Designing a nanobody against a BON domain-containing protein

The target was a BON domain-containing protein from Hyphomicrobiales.

Target sequence: MADVNEVERALADAIEKRMLEGAGKLSGVKTVDGVVQVTFLGVTDDAHVFDTLSGALLDLRILLEVQPDLDVKIRRK

Starting nanobody, numbered sequentially along the chain: QVQLVESGGGLVQAGDSLRVSCAGSGFISSIFAMGWFRQAPGKEREFVASILVPGLTDYADSVRGRFTISRDNAESMMYLQMNSLKPEDTAVYYCAARESFRARVTSEGDYDYWGQGTQVTVSS

Here is the predicted structure of the unmutated complex.
């Protein structure tokens, strides 16, 4: 059974593998009250950021299925 | 703010196909989940199908294999292709949207935004 820390690390790794140089930067992945908050800095391409997170979530679907009530949100700074 | 408008409902015969559409506006790039619900006369609204970006789908057992949900984020559209329609599929069909990702989104309470509905009537 995956815990929240495993989800956070896996998600951060998957995002960083996909993130295009210059489109923004992953600032952090933190879980607060059952919501995994994925924070991006300096976003210049919202569609890329959304596609990147979506791809990462798809890669991790098995891990996420054991925590079906876990929300994931994008935050932008 | 997200606004959703359904279209494409109508009257068809049992066995026919029909495609209903949901047009979205607003913060579409932050909408991780979209879904279809339906409400028949005298019944509670029930889950039909959901789609997560990028295309993870789920269906109620009563429609699995006959209905296909799809999503076009570039055009801010979601679709429900309904094949092999039955009189039991007669209902008002509602599209719904959720801003955050969740692995399973089969309940009304999982969705933040709702359309006004489009009527689908299947005659025998």
């Amino acid at each position: 059974m995956a815990d929240v820390n495993e989800v956070e690390r896996a998600l951060a790794d998957a995002i960083e593998k996909r993130m295009l140089e210059g489109a923004g930067k992953l600032s952090g992945v933190k879980t607060v009250d059952g919501v995994v908050q994925v924070t991006f800095l300096g976003v210049t391409d919202d569609a890329h950021v959304f596609d990147t997170l979506s791809g990462a979530l798809l890669d991790l679907r098995i891990l996420l299925e054991v925590q079906p009530d876990l929300d994931v949100k994008i935050r932008r700074k | 703010q997200v606004q959703l408008v359904e279209s494409g409902g109508g009257l068809v015969q049992a066995g026919d196909s029909l495609r209903v559409s949901c047009a979205g506006s607003g913060f579409i790039s932050s909408i991780f989940a979209m879904g279809w619900f339906r409400q028949a006369p005298g019944k509670e609204r029930e889950f039909v199908a959901s789609i997560l970006v990028p295309g993870l789908t789920d269906y109620a057992d009563s429609v699995r294999g006959r209905f296909t949900i799809s999503r076009d984020n570039a055009e801010s559209m979601m679709y429900l292709q309904m094949n092999s329609l039955k009189p039991e599929d007669t209902a008002v069909y509602y599209c719904a949207a959720r801003e955050s990702f969740r692995a399973r989104v089969t309940s009304e309470g999982d969705y933040d935004y709702w359309g006004q509905g489009t009527q689908v009537t299947v005659s025998s």

All structures and binding effects here were computed rather than measured, and they may be mistaken.

Variant 1. The edit S30T added a methyl group to a CDR1 serine that only grazed the target's F50. Relative to the parent, at this point the starting design, S30T was predicted to bind about the same. The variant could not be placed reliably on the target, so the threonine's contacts were unknown. The edit was not kept.

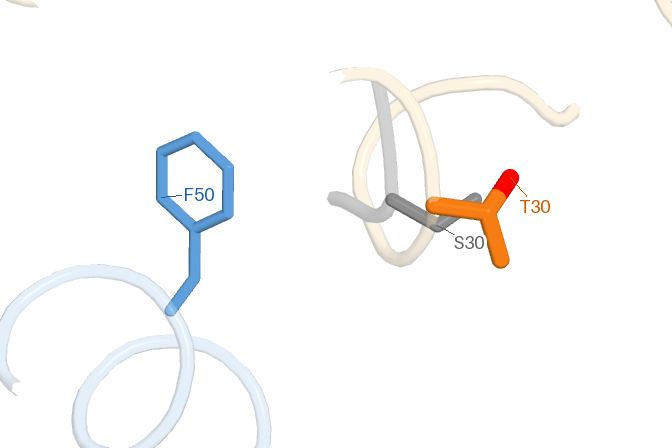
S30T beside target F50, with the old side chain gray, the new one orange and target residues blue, as in every close-up. In every panel, a dashed line is a polar contact in that particular model; some don't hold up in repeat predictions, and the text doesn't count them.

Variant 2. F101D replaced a CDR3 phenylalanine that lay against target L57, L64 and V72 and shared a backbone hydrogen bond with V72. The prediction flagged it as probably looser than the parent, and it was dropped. No dependable pose emerged, but a charged carboxylate would presumably be costly to bury among these nonpolar side chains.

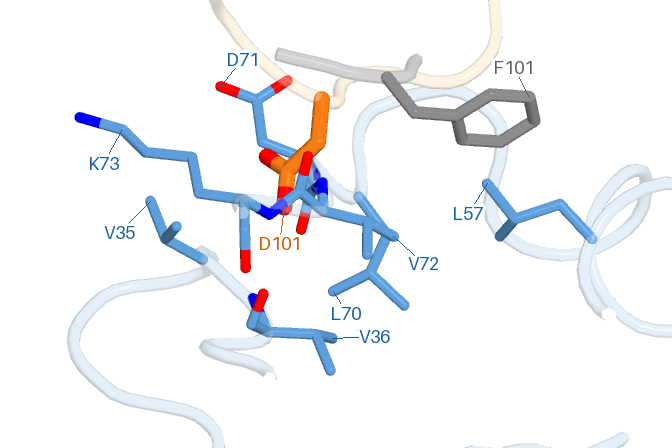
F101D overlaid on the parent's pose, near target L57, D71 and V72.

Variant 3. I28T put a polar side chain in place of a CDR1 isoleucine that had no consistent contact with the target. Predicted affinity was maintained. The binding geometry was uncertain, though the result suited a position outside the interface. The parent stayed as it was.

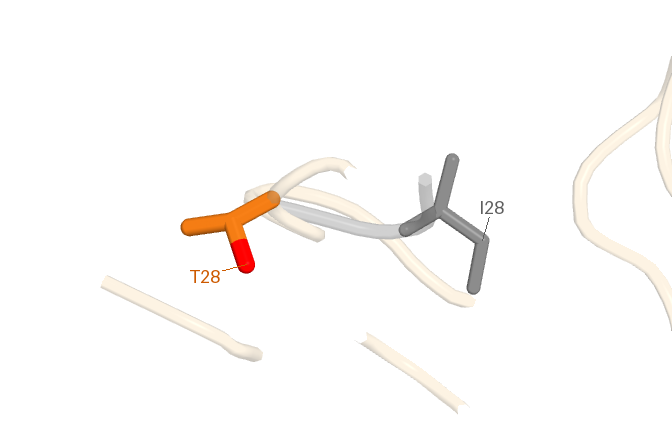
I28T overlaid on the parent's pose, with no target residue near enough to be drawn.

Variant 4. F32I removed a CDR1 ring that rested on the target's helical residues F50, L53 and L57 and its strand residue I74. The edit was predicted to be affinity-neutral and was not adopted. Isoleucine only brushed those residues and V72. Elsewhere, binder S29 gained hydrogen bonds to target R76 and binder R71 met F50, while binder R102 lost its packing on target D69. The gains and losses may have cancelled.

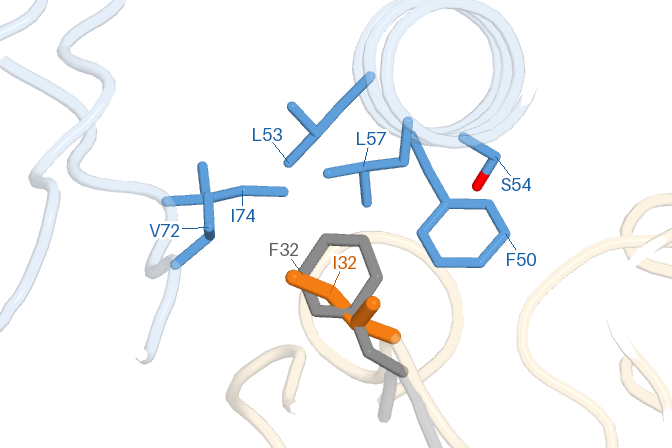
F32I among target F50, L53, L57, V72 and I74.

Variant 5. S100T enlarged a CDR3 serine that sat against target K73. The edit was expected to leave the strength of the complex unchanged, and the parent was retained. With no trustworthy pose, the role of the extra methyl group remained unclear.

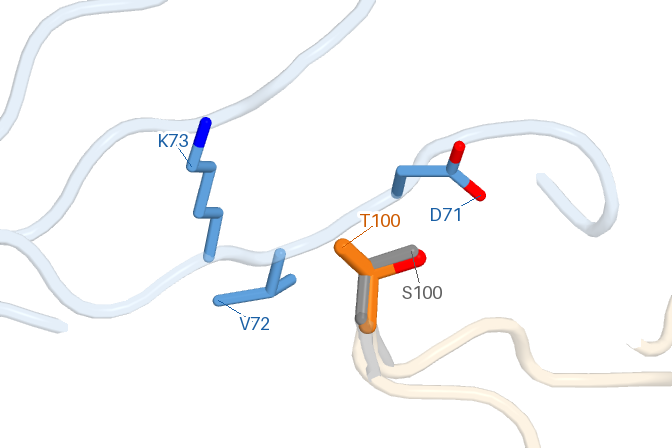
S100T beside target D71, V72 and K73.

Variant 6. R98E reversed the charge of a CDR3 arginine that formed a salt bridge with target D71. The modelled complex held together less tightly than the parent's, so arginine stayed. The pose was unresolved, but the edit probably turned an attraction to D71 into a repulsion.

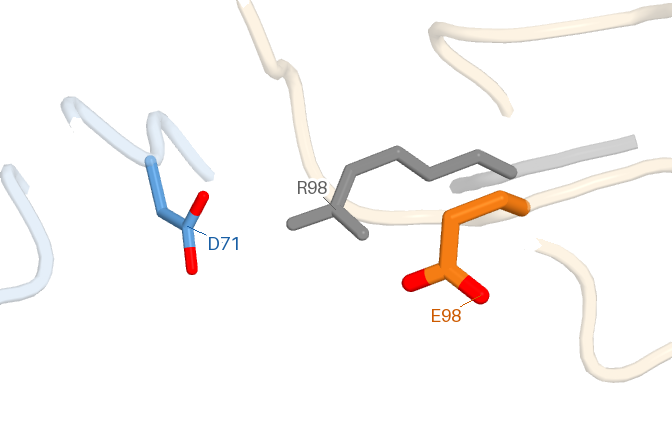
R98E near target D71.

Variant 7. F32L exchanged the CDR1 ring on target F50, L53, L57 and I74 for leucine. Relative to the parent, F32L was predicted to bind far better, and it became the new parent. Leucine packed against F50, L53 and K73. Binder S29 gained a backbone hydrogen bond to target R76, binder N73 met F50, and binder E99 formed a salt bridge with K73, although R102 lost its packing on target D69. Leucine branches farther from the backbone than isoleucine and is less bulky than phenylalanine, so it may have filled the site while letting its neighbors settle closer.

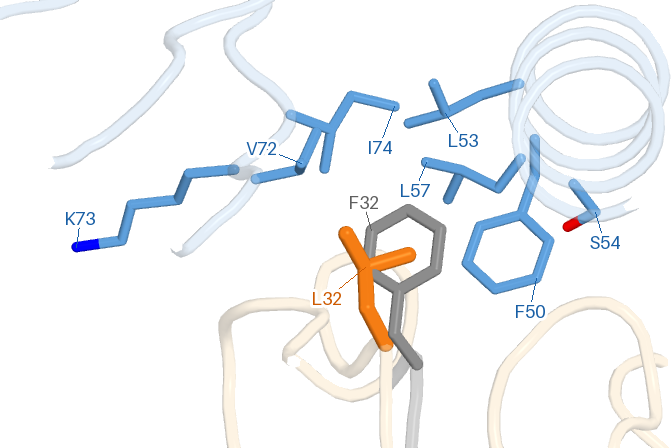
F32L among target F50, L53, L57, K73 and I74.

Variant 8. L32A cut the leucine lying on target F50, L53 and K73 back to a methyl group. The prediction flagged it as probably far looser than the parent, and it was discarded. No reliable pose was found, but alanine was likely too short to cover this nonpolar patch.

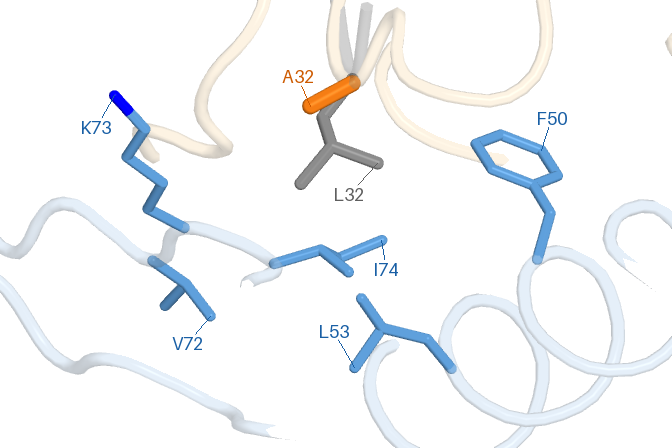
L32A near target F50, L53 and K73.

Variant 9. V53G removed the side chain of a CDR2 valine that pressed on target S54. Predicted affinity decreased, and valine was retained. Glycine scarcely reached S54, and binder L56 lost contact with target R61, although binder L52 gained one with L57. Lost packing and a more flexible loop could both have contributed.

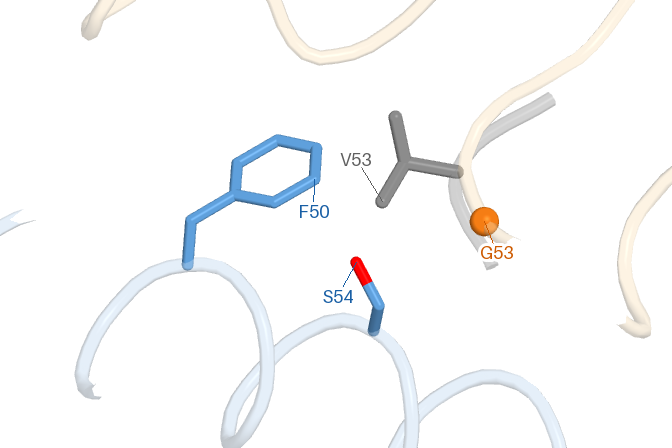
V53G beside target F50 and S54.

Variant 10. L32E substituted glutamate for the leucine against target F50, L53 and K73. The edit was predicted to be strongly affinity-reducing and was rejected. The variant had no well-defined pose. Any attraction to K73 apparently failed to repay the cost of placing a charge against F50 and L53.

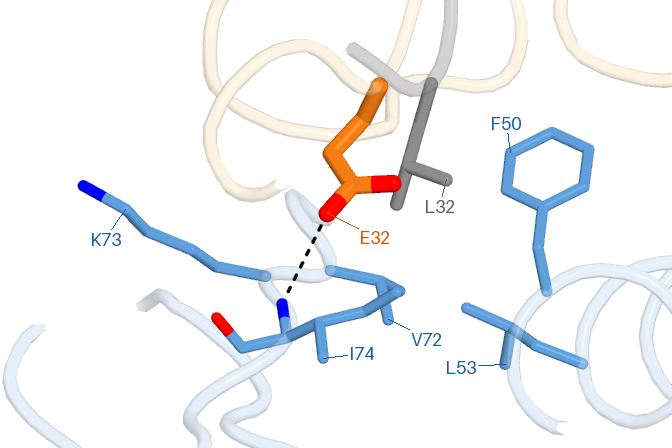
L32E near target F50, L53 and K73.

Variant 11. L32D placed the shorter acid, aspartate, at the same contact with target F50, L53 and K73. It was expected to weaken the complex greatly, and leucine stayed. The pose was again uncertain. Aspartate resembles leucine in shape, which suggested that the site needed nonpolar character as well as a suitable size.

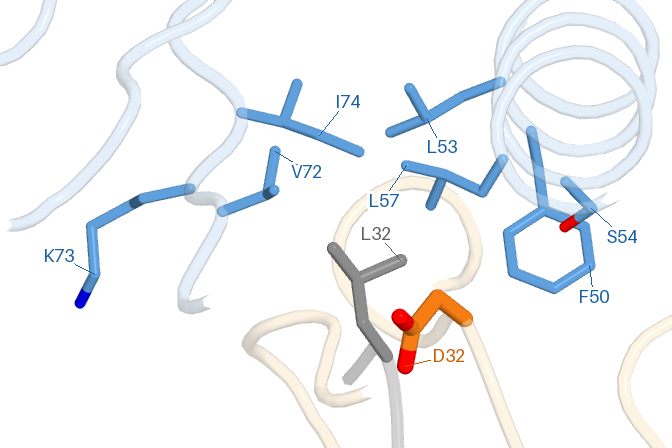
L32D among target F50, L53, L57 and K73.

Variant 12. P54Y replaced a CDR2 proline that made only glancing contact with target S54 and L58. The modelled complex was tighter than the parent's, and the edit was carried forward alongside F32L. Tyrosine lay against L57 and L58 on the target helix. Its ring probably covered these leucines well enough to outweigh the contacts lost elsewhere, those of binder L56 with L58 and R61 and of binder N73 with F50.

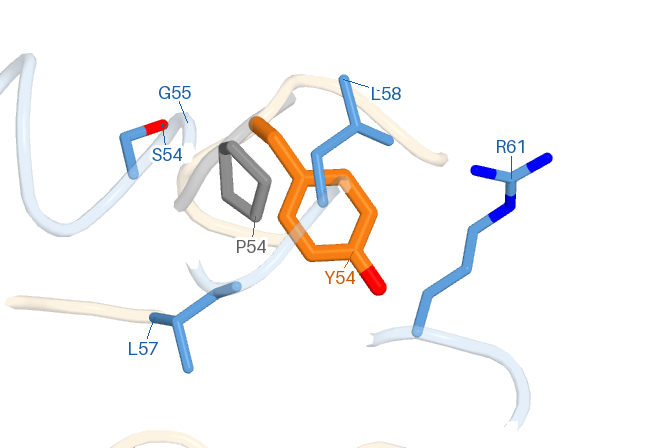
P54Y beside target S54, L57, L58 and R61.

Variant 13. Y54W put a larger ring in place of the tyrosine on target L57 and L58. Relative to the parent, Y54W was predicted to bind worse, and it was set aside. Tryptophan touched both leucines and also reached target R61, so the contacts did not explain the decline.

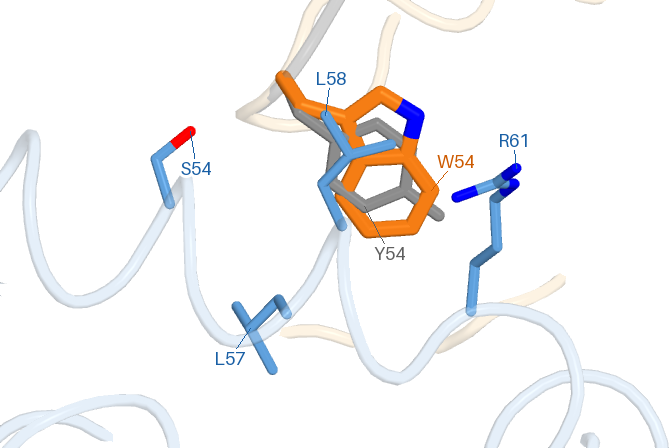
Y54W beside target L57, L58 and R61.

Variant 14. F101V shrank the CDR3 residue that packed on target L57, L64 and V72 and bonded to the V72 backbone. The prediction flagged it as probably indistinguishable from the parent, and it was not kept. Valine lost the ring's packing but preserved the backbone bond and added another hydrogen bond, to target D71. Binder S100 also bonded to D71, and binder L32 packed more against K73 and I74. These gains may have compensated, with valine remaining compatible with nonpolar surroundings where aspartate had not been.

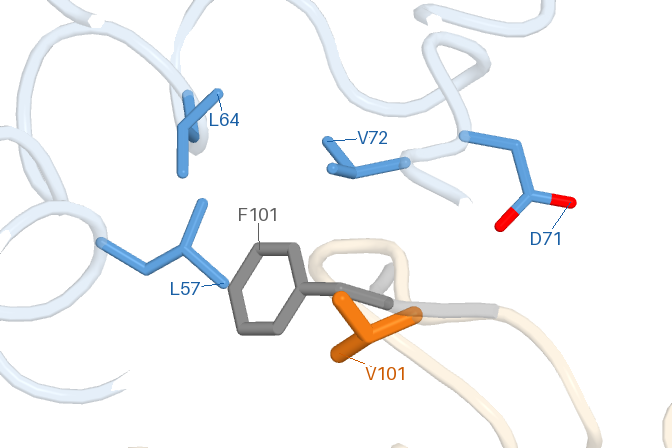
F101V near target L57, L64, D71 and V72.

Variant 15. Y54R swapped the tyrosine on target L57 and L58 for a flexible, positively charged side chain. Predicted affinity fell sharply, so tyrosine remained. Arginine only skimmed target S54 and L58, and binder V53 lost contact with F50. New contacts from binder L56 to L58, and from binder R71 and N73 to F50, did not make up the difference. Arginine probably covered the leucines poorly, and it may also have been repelled by target R61.

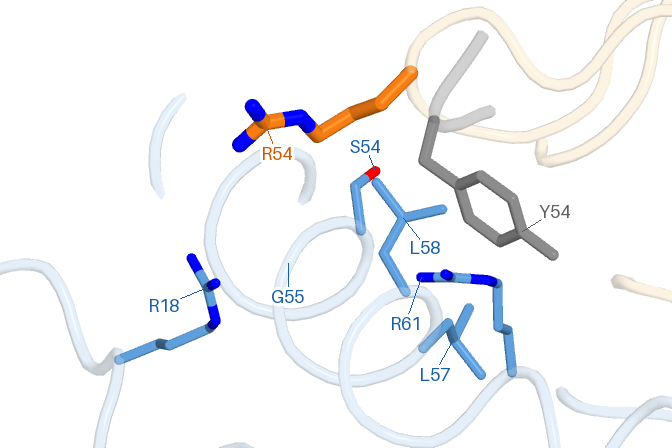
Y54R near target S54, L57, L58 and R61.

Variant 16. S29R replaced a CDR1 serine that hydrogen-bonded to target R76 through both its backbone and its side chain. The edit was predicted to be affinity-enhancing and was adopted. Arginine kept the backbone bond, lay along target D46, A47 and F50, and formed a salt bridge with D46. Binder S100 also gained packing on target D71. The long side chain probably helped by covering more of the helix while bringing its charge to an acidic partner.

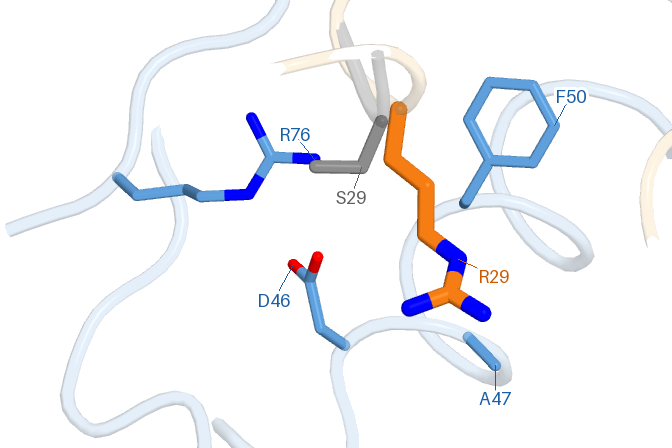
S29R among target D46, A47, F50 and R76.

The best design combined S29R, F32L and P54Y. It had a confidently modelled interface and was predicted to bind far better than the starting nanobody.

Final sequence: QVQLVESGGGLVQAGDSLRVSCAGSGFIRSILAMGWFRQAPGKEREFVASILVYGLTDYADSVRGRFTISRDNAESMMYLQMNSLKPEDTAVYYCAARESFRARVTSEGDYDYWGQGTQVTVSS

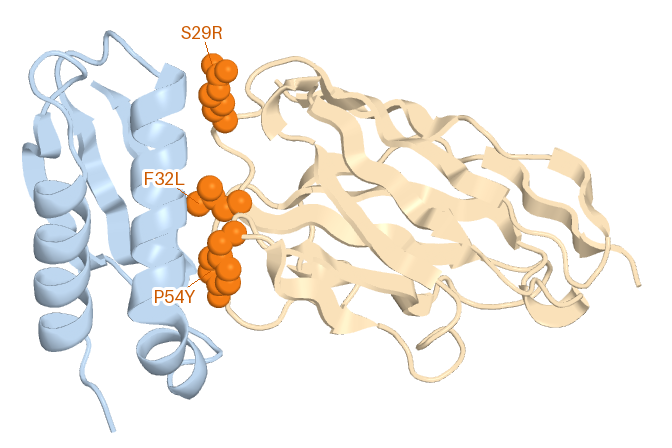
The final complex, with the target pale blue, the binder pale orange and the side chains that differ from the start shown as orange spheres.

On this target, the predictions favored nonpolar cover for the helical face, flanked by positive charges paired with acidic residues. At binder position 32, leucine suited target F50 and L53 better than phenylalanine or isoleucine did. At position 54, tyrosine was the best residue tried against L57 and L58, and the neighboring V53 supplied packing on target F50 and S54.

At one end of the interface, the predictions favored arginine at binder position 29, facing target D46. At the other, they favored keeping R98 opposite D71, which binder R102 also engaged. Position 101 bonded to the target strand through its backbone and accepted either phenylalanine or valine. Threonine at positions 28, 30 or 100 offered no predicted gain. The substitutions the predictions disfavored were acids at binder positions 32, 98 and 101, alanine at 32, glycine at 53, and tryptophan or especially arginine at 54.